# Replacements in a minibinder against Bacillus cereus GTP cyclohydrolase 1

The binder covered a patch of Bacillus cereus GTP cyclohydrolase 1 where an exposed β-strand runs near a helix, with nonpolar side chains between them and charged ones around the rim. All structures and outcomes here were computed, and none of these binders was made or measured.

Target sequence: MAKVNLEQIEHAVRLILEAIGDDPNREGVLDTPKRVAKMYAEVFSGMHEDPKEHLHKVFGEDHEELVLVKDIPFYSMCEHHLVPFYGVAHVAYIPQGGKVTGLSKLARTVDTIARRPQLQERITSTVANSIMEVLEPHGVMVVVEAEHMCMTMRGVKKPGAKTVTTAVRGVLENDAAARSEILSFIKTK

Starting binder, 66 residues: SLQELRRRLLEILGDEANVEEDKDGNIHIIVYKSQSKYQDVLDYLISKDRTYVEEEDKITITFPPQ

Computed backbone of the complex, before any changes:
Amino acid sequence: MAKVNLEQIEHAVRLILEAIGDDPNREGVLDTPKRVAKMYAEVFSGMHEDPKEHLHKVFGEDHEELVLVKDIPFYSMCEHHLVPFYGVAHVAYIPQGGKVTGLSKLARTVDTIARRPQLQERITSTVANSIMEVLEPHGVMVVVEAEHMCMTMRGVKKPGAKTVTTAVRGVLENDAAARSEILSFIKTK
Amino acid sequence: SLQELRRRLLEILGDEANVEEDKDGNIHIIVYKSQSKYQDVLDYLISKDRTYVEEEDKITITFPPQ
């Protein structure tokens, strides 16, 4: 996997400025190519990382009670237009064999997945699948709520509107009551 | 499939379905949280890993033109 090429991004941004009819040498955008290149290096820093490597198993007591981690923030770039979307991920899973992971590990996993050109649906399913693979839980439910900048830039008229995606795996696929309970916990302030 | 999703949502909602078409030909199924079938719709969407837009009082599921 190639690392982020700052000089190549810088050149591309200059070309974009010229193509839209701006003067890339005007004072206001003189440094814009460099700033965008540095920002893209940060925003796409997940391109070279395996998100599953952040999910370190910790063996605790064999309690198989639901674990819910909510309000994990993320920022991403929509692969259609490279325009930002952002929001929160909520992760619920039913541990098996005492296999759990820490909050910081889950947050880093989400962050690594989101720091790529992405679709909200793919973030949601990739988080769920990564947890299933590494922690081997009885079940997983991931809920992602996000605002998309393309909607905001086009005059979104309904404040508070957010796109919701879900991914359900394992025993939770067949347990509507558990899914409903998880959603109620997510919505509790 | 999207066709199956749309058909199933309309079956769940029955005559309480709120369907709107926008200027681009997209079909929006709107389900208010006050509707008796809201929880049935929400559970179905989640069980199929489906995307919806949530607002304070409703959810919306959007289907592109045929």

In the starting model, the binder's third strand paired with the target's strand, binder Tyr52 and Glu54 forming backbone hydrogen bonds with target Val164 and Lys162. The binder's second helix rested against target Met141, Thr166 and Leu183, while binder Asp43 and Asp49 formed salt bridges with target Arg179 and Arg169, respectively. Each trial was built on the best design so far and compared with it.

## Trial 1: Ile46→Thr

Ile46→Thr came out about level with the starting design and was not kept. In the binder's second helix, isoleucine had touched target Met141, Thr166 and Leu183, whereas the smaller threonine reached only Thr166. Binder Thr51 lost its hydrogen bond to target Glu121, and binder Glu55 gained a salt bridge with target Lys158, so gains and losses may have cancelled.

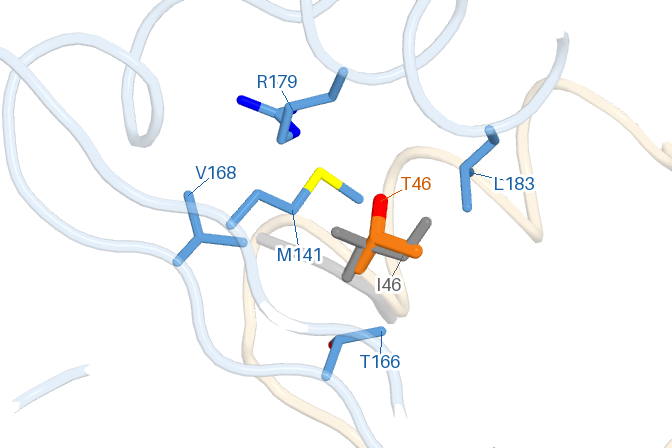
Ile46→Thr, with the old side chain in gray, the new one in orange, and target residues including Met141, Thr166 and Leu183 in blue. Here and below, any dashes link polar atoms that lie close in one sampled model; some don't hold up in repeat predictions, and the text doesn't count them.

## Trial 2: Thr51→Glu + Val53→Lys

Thr51→Glu + Val53→Lys underperformed badly in silico and was dropped. On the pairing strand, binder Thr51 had hydrogen-bonded to target Glu121 and rested against Thr165, while binder Val53 only grazed the target. The altered binder could not be placed reliably. Repulsion between the new glutamate and target Glu121 is plausible, but neither replacement was tried alone.

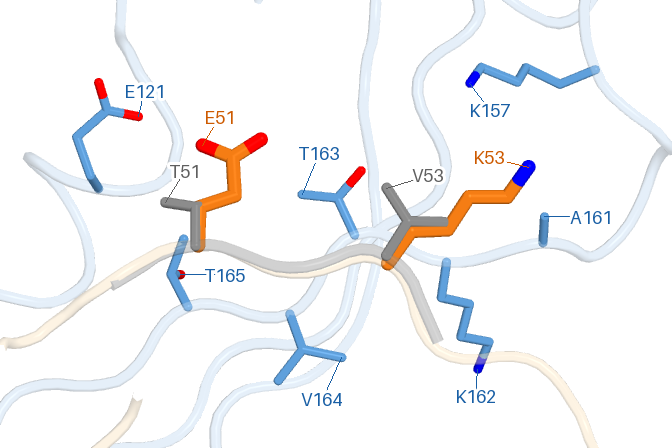
Thr51→Glu + Val53→Lys, with target Glu121, Lys157 and the stretch from Ala161 to Thr165.

## Trial 3: Glu16→Gln

Glu16→Gln left the prediction essentially unchanged and was set aside. This binder loop position had no stable target contact with either side chain. Elsewhere, binder Val53 met target Thr163, while the second helix lost some packing.

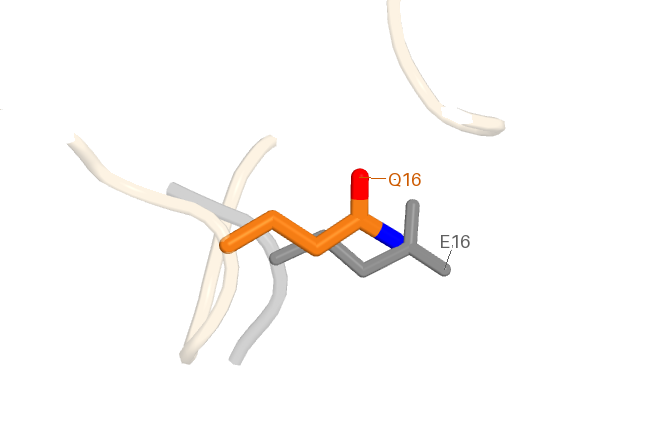
Glu16→Gln, with no target residue near enough to draw.

## Trial 4: Arg50→His

Arg50→His was expected neither to help nor to hurt, so the starting design stayed. Arginine, on the binder's third strand, had only brushed target Val164 and Thr166, and histidine brushed Val164 alone. There was probably little side-chain interaction to lose.

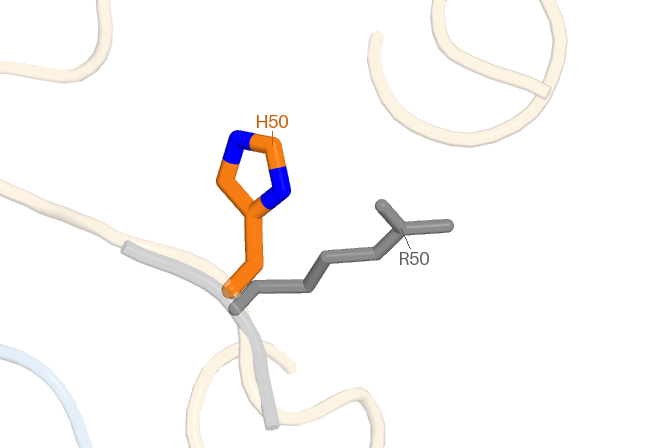
Arg50→His, with no target residue within drawing range.

## Trial 5: Glu16→Gln + Ile46→Thr

Glu16→Gln + Ile46→Thr came out far ahead in the prediction and became the best design so far. Binder Gln16 still made no lasting contact. Binder Thr46 kept only target Met141 from isoleucine's packing partners, but hydrogen-bonded to target Arg179 through both backbone and side chain, the latter impossible for isoleucine. New backbone hydrogen bonds also joined binder Asp43 to target Arg179, and binder Lys48 and Arg50 to target Thr166.

The smaller residue may have let the helix and loop settle so that the strand pairing lengthened. Yet neither replacement had helped alone, and the contacts do not explain what Gln16 added.

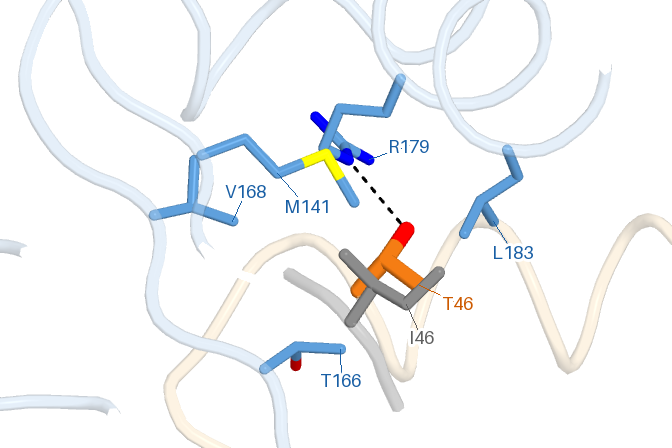
Ile46→Thr, with target Met141, Thr166, Val168, Arg179 and Leu183.

## Trial 6: Asp49→Leu

Asp49→Leu made the design far less likely to bind, by the model, and was discarded. This binder loop aspartate had touched target Ala167, hydrogen-bonded to the backbone of Val168 and formed a salt bridge with Arg169. With leucine, no dependable binding arrangement emerged. Leucine has a similar shape but can make neither polar interaction, which suggests that the carboxylate anchored the loop.

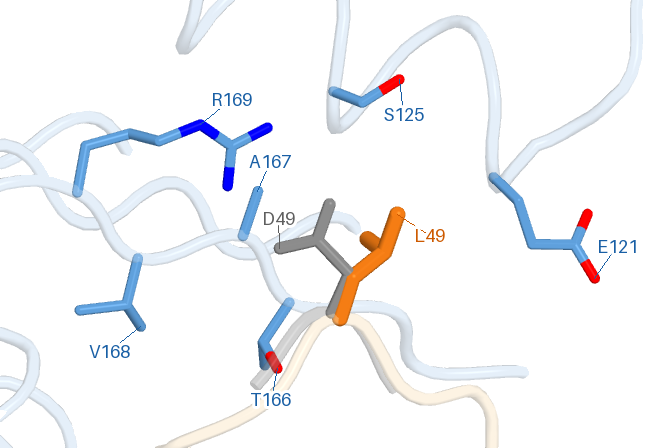
Asp49→Leu, with target residues including Ala167, Val168 and Arg169.

## Trial 7: Tyr44→Leu

Tyr44→Leu outperformed the best design so far in silico and was carried forward. Neither residue, in the binder's second helix, held a target contact, so the interface offers no explanation. Leucine favors helices more than tyrosine does and may have steadied this one.

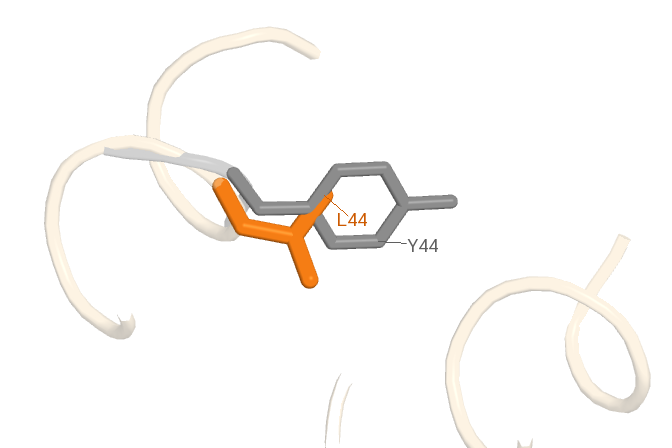
Tyr44→Leu, with no target residue close enough to show.

## Trial 8: Ser47→Arg

Ser47→Arg was expected to hurt and was not kept. At the end of the binder's second helix, serine had lightly touched target Val168, Glu173 and Arg179. Arginine pressed against Arg179, bringing positive charges together, and binder Arg50 lost a backbone hydrogen bond to target Thr166. Repulsion or crowding probably outweighed the added packing.

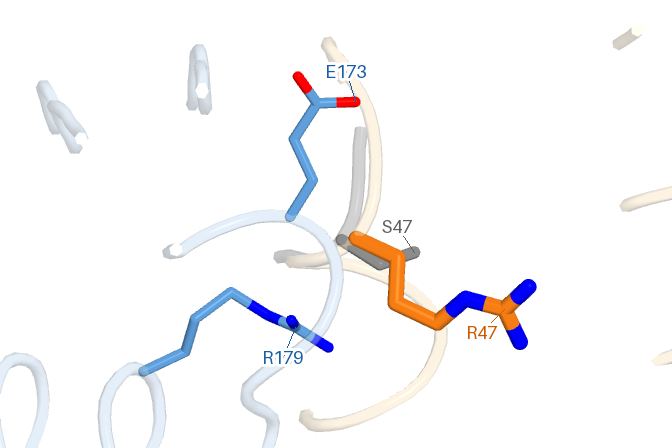
Ser47→Arg, with target Glu173 and Arg179.

## Trial 9: Lys48→Gly

Lys48→Gly came out slightly ahead in the prediction and was kept. Before and after, this binder loop residue hydrogen-bonded to target Thr166 through its backbone. Glycine tolerates a wider range of backbone angles and may have eased the turn from helix to strand.

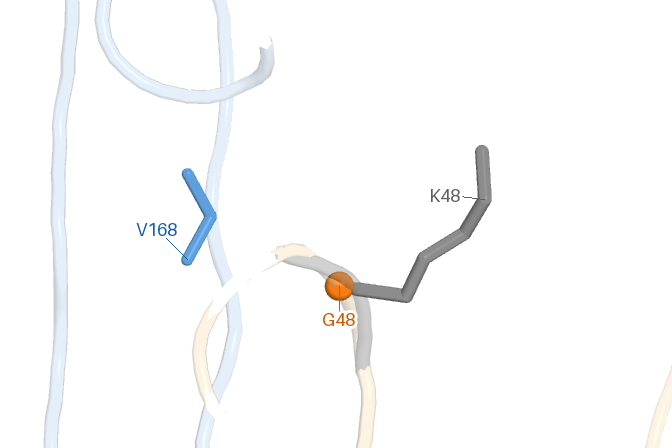
Lys48→Gly, with target Val168.

## Trial 10: Gln39→Leu + Thr46→Pro

Gln39→Leu + Thr46→Pro fell far behind in the prediction and was dropped. In the binder's second helix, Gln39 had only skimmed target Ser180, while binder Thr46 by now lay against target Met141 and Leu183, its backbone bonded to Arg179. The variant had no convincing placement on the target. Proline lacks an amide hydrogen and could have distorted the helix, though its effect was not separated from that of Leu39.

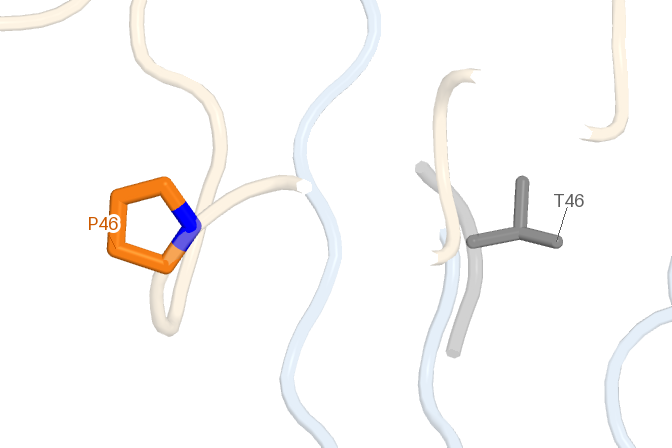
Thr46→Pro, with the old binder laid onto the new pose and no target residue near enough to draw.

## Trial 11: Arg6→Lys

Arg6→Lys made no appreciable difference in silico and was not adopted. The replacement preserved a positive charge on the binder's first helix, where neither side chain consistently reached the target.

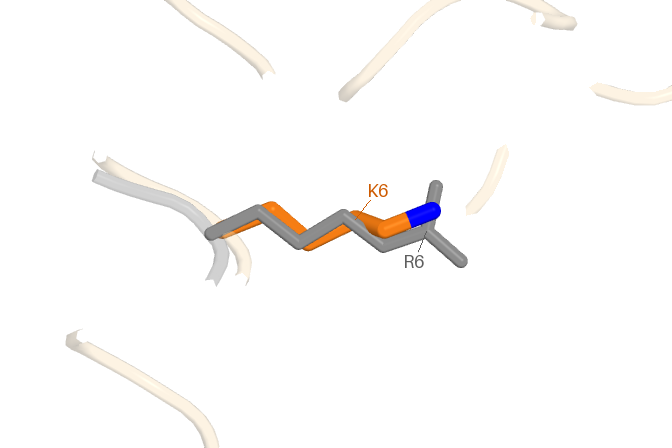
Arg6→Lys, with no target residue in drawing range.

## Trial 12: Thr46→Ile + Gly48→Lys

Thr46→Ile + Gly48→Lys, which restored the starting residues at both positions, underperformed by a wide margin in silico and was discarded. Binder Ile46 added packing against target Thr166, but the backbone hydrogen bonds from binder positions 43 and 46 to target Arg179 disappeared. Target Thr166 also lost its bond to binder position 48 and its strand pairing with binder Arg50. The return of binder Asp43's salt bridge did not compensate.

Since position 48 alone had mattered only slightly, isoleucine probably caused most of the loss, perhaps by holding the neighboring backbone away from the target.

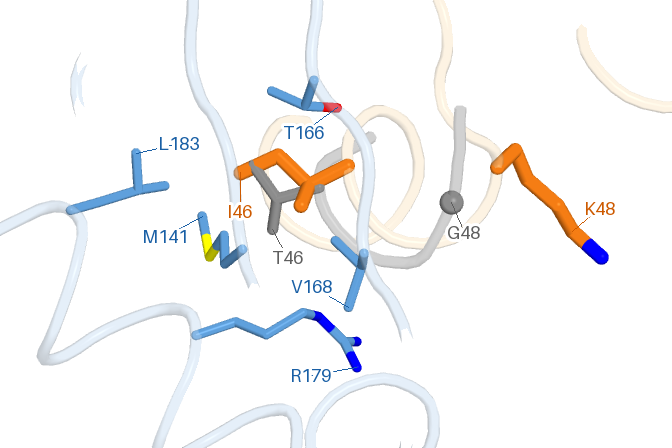
Thr46→Ile + Gly48→Lys, with target Met141, Thr166, Val168, Arg179 and Leu183.

## Trial 13: Tyr32→Gln + Arg50→His

Tyr32→Gln + Arg50→His was about as likely to bind, by the model, and was not kept. Position 32, on the binder's second strand, had no persistent contact either way. Binder His50 retained arginine's backbone hydrogen bonds to target Thr166, again suggesting that the side chain mattered little here.

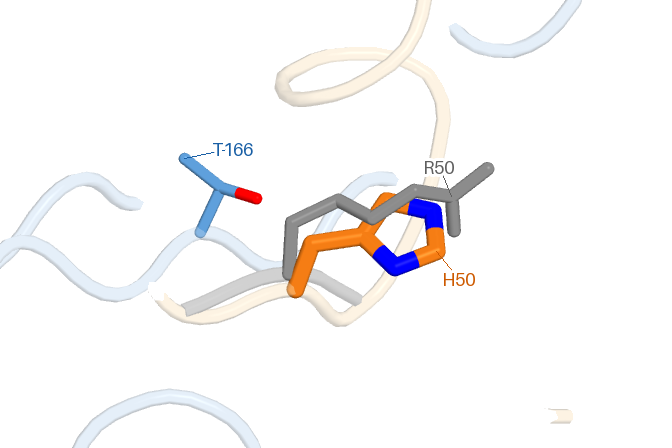
Arg50→His, with target Thr166.

## Trial 14: Leu42→Phe

Leu42→Phe came out behind in the prediction, so leucine stayed. Both side chains reached from the binder's second helix to target Leu183, but with phenylalanine, binder Thr46 lost touch with target Met141. The larger ring may have nudged the helix out of place.

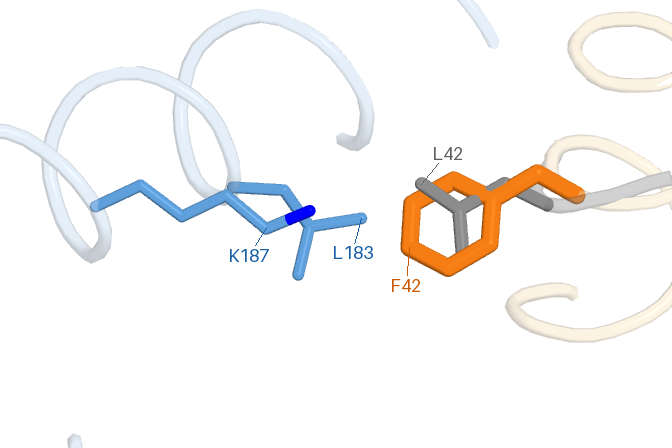
Leu42→Phe, with target Leu183 and Lys187.

## Trial 15: Glu54→Gln + Glu55→Trp

Glu54→Gln + Glu55→Trp underperformed in silico and was dropped. On the binder's third strand, Gln54 kept the backbone pairing with target Lys162 and removed a like charge near target Glu145. Binder Trp55 kept the contact with target Ala161 and added Lys158. These changes look favorable and do not explain the result. Losing negative charge near the target's lysines may have been costly, but neither replacement was isolated.

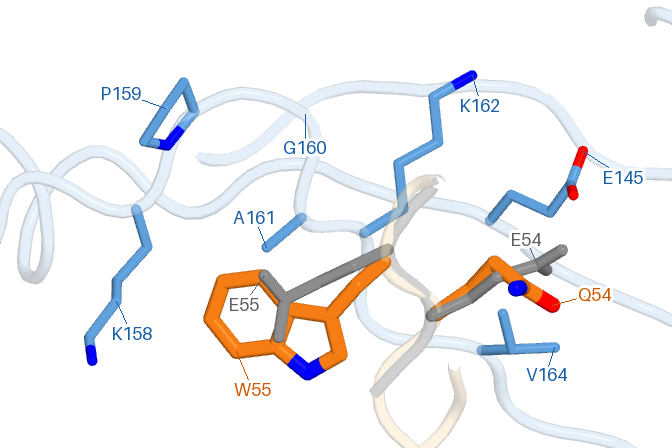
Glu54→Gln + Glu55→Trp, with target residues including Glu145, Lys158, Ala161 and Lys162.

## The final design

The overall best carried Glu16→Gln + Tyr44→Leu + Ile46→Thr + Lys48→Gly. It came out far ahead of the start in the prediction, although its interface was modelled with only moderate confidence.

Final sequence: SLQELRRRLLEILGDQANVEEDKDGNIHIIVYKSQSKYQDVLDLLTSGDRTYVEEEDKITITFPPQ

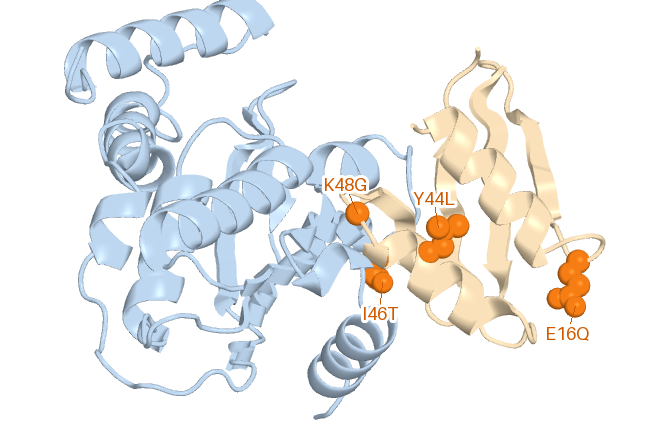
The final complex, with the target in pale blue, the binder in pale orange and the side chains that differ from the start as orange spheres.

## What this target wants from a binder

The predictions favored backbone pairing from binder positions 50, 52 and 54 to target Thr166, Val164 and Lys162, with a slight preference for glycine at binder position 48. They favored binder Asp49 facing target Arg169, and the best design retained binder Thr51 facing target Glu121.

On the binder's second helix, they favored modest side chains: Leu42 against target Leu183, and Thr46 against target Met141 and Leu183, with the helix backbone bonded to target Arg179. Binder Thr46 helped only alongside Gln16, and Leu44 helped without a stable target contact.

The models disfavored a nonpolar leucine at binder position 49, a positively charged arginine at 47 and a bulky phenylalanine at 42. They also disfavored binder Glu51 with Lys53, Leu39 with Pro46, and Gln54 with Trp55, each judged only as a pair.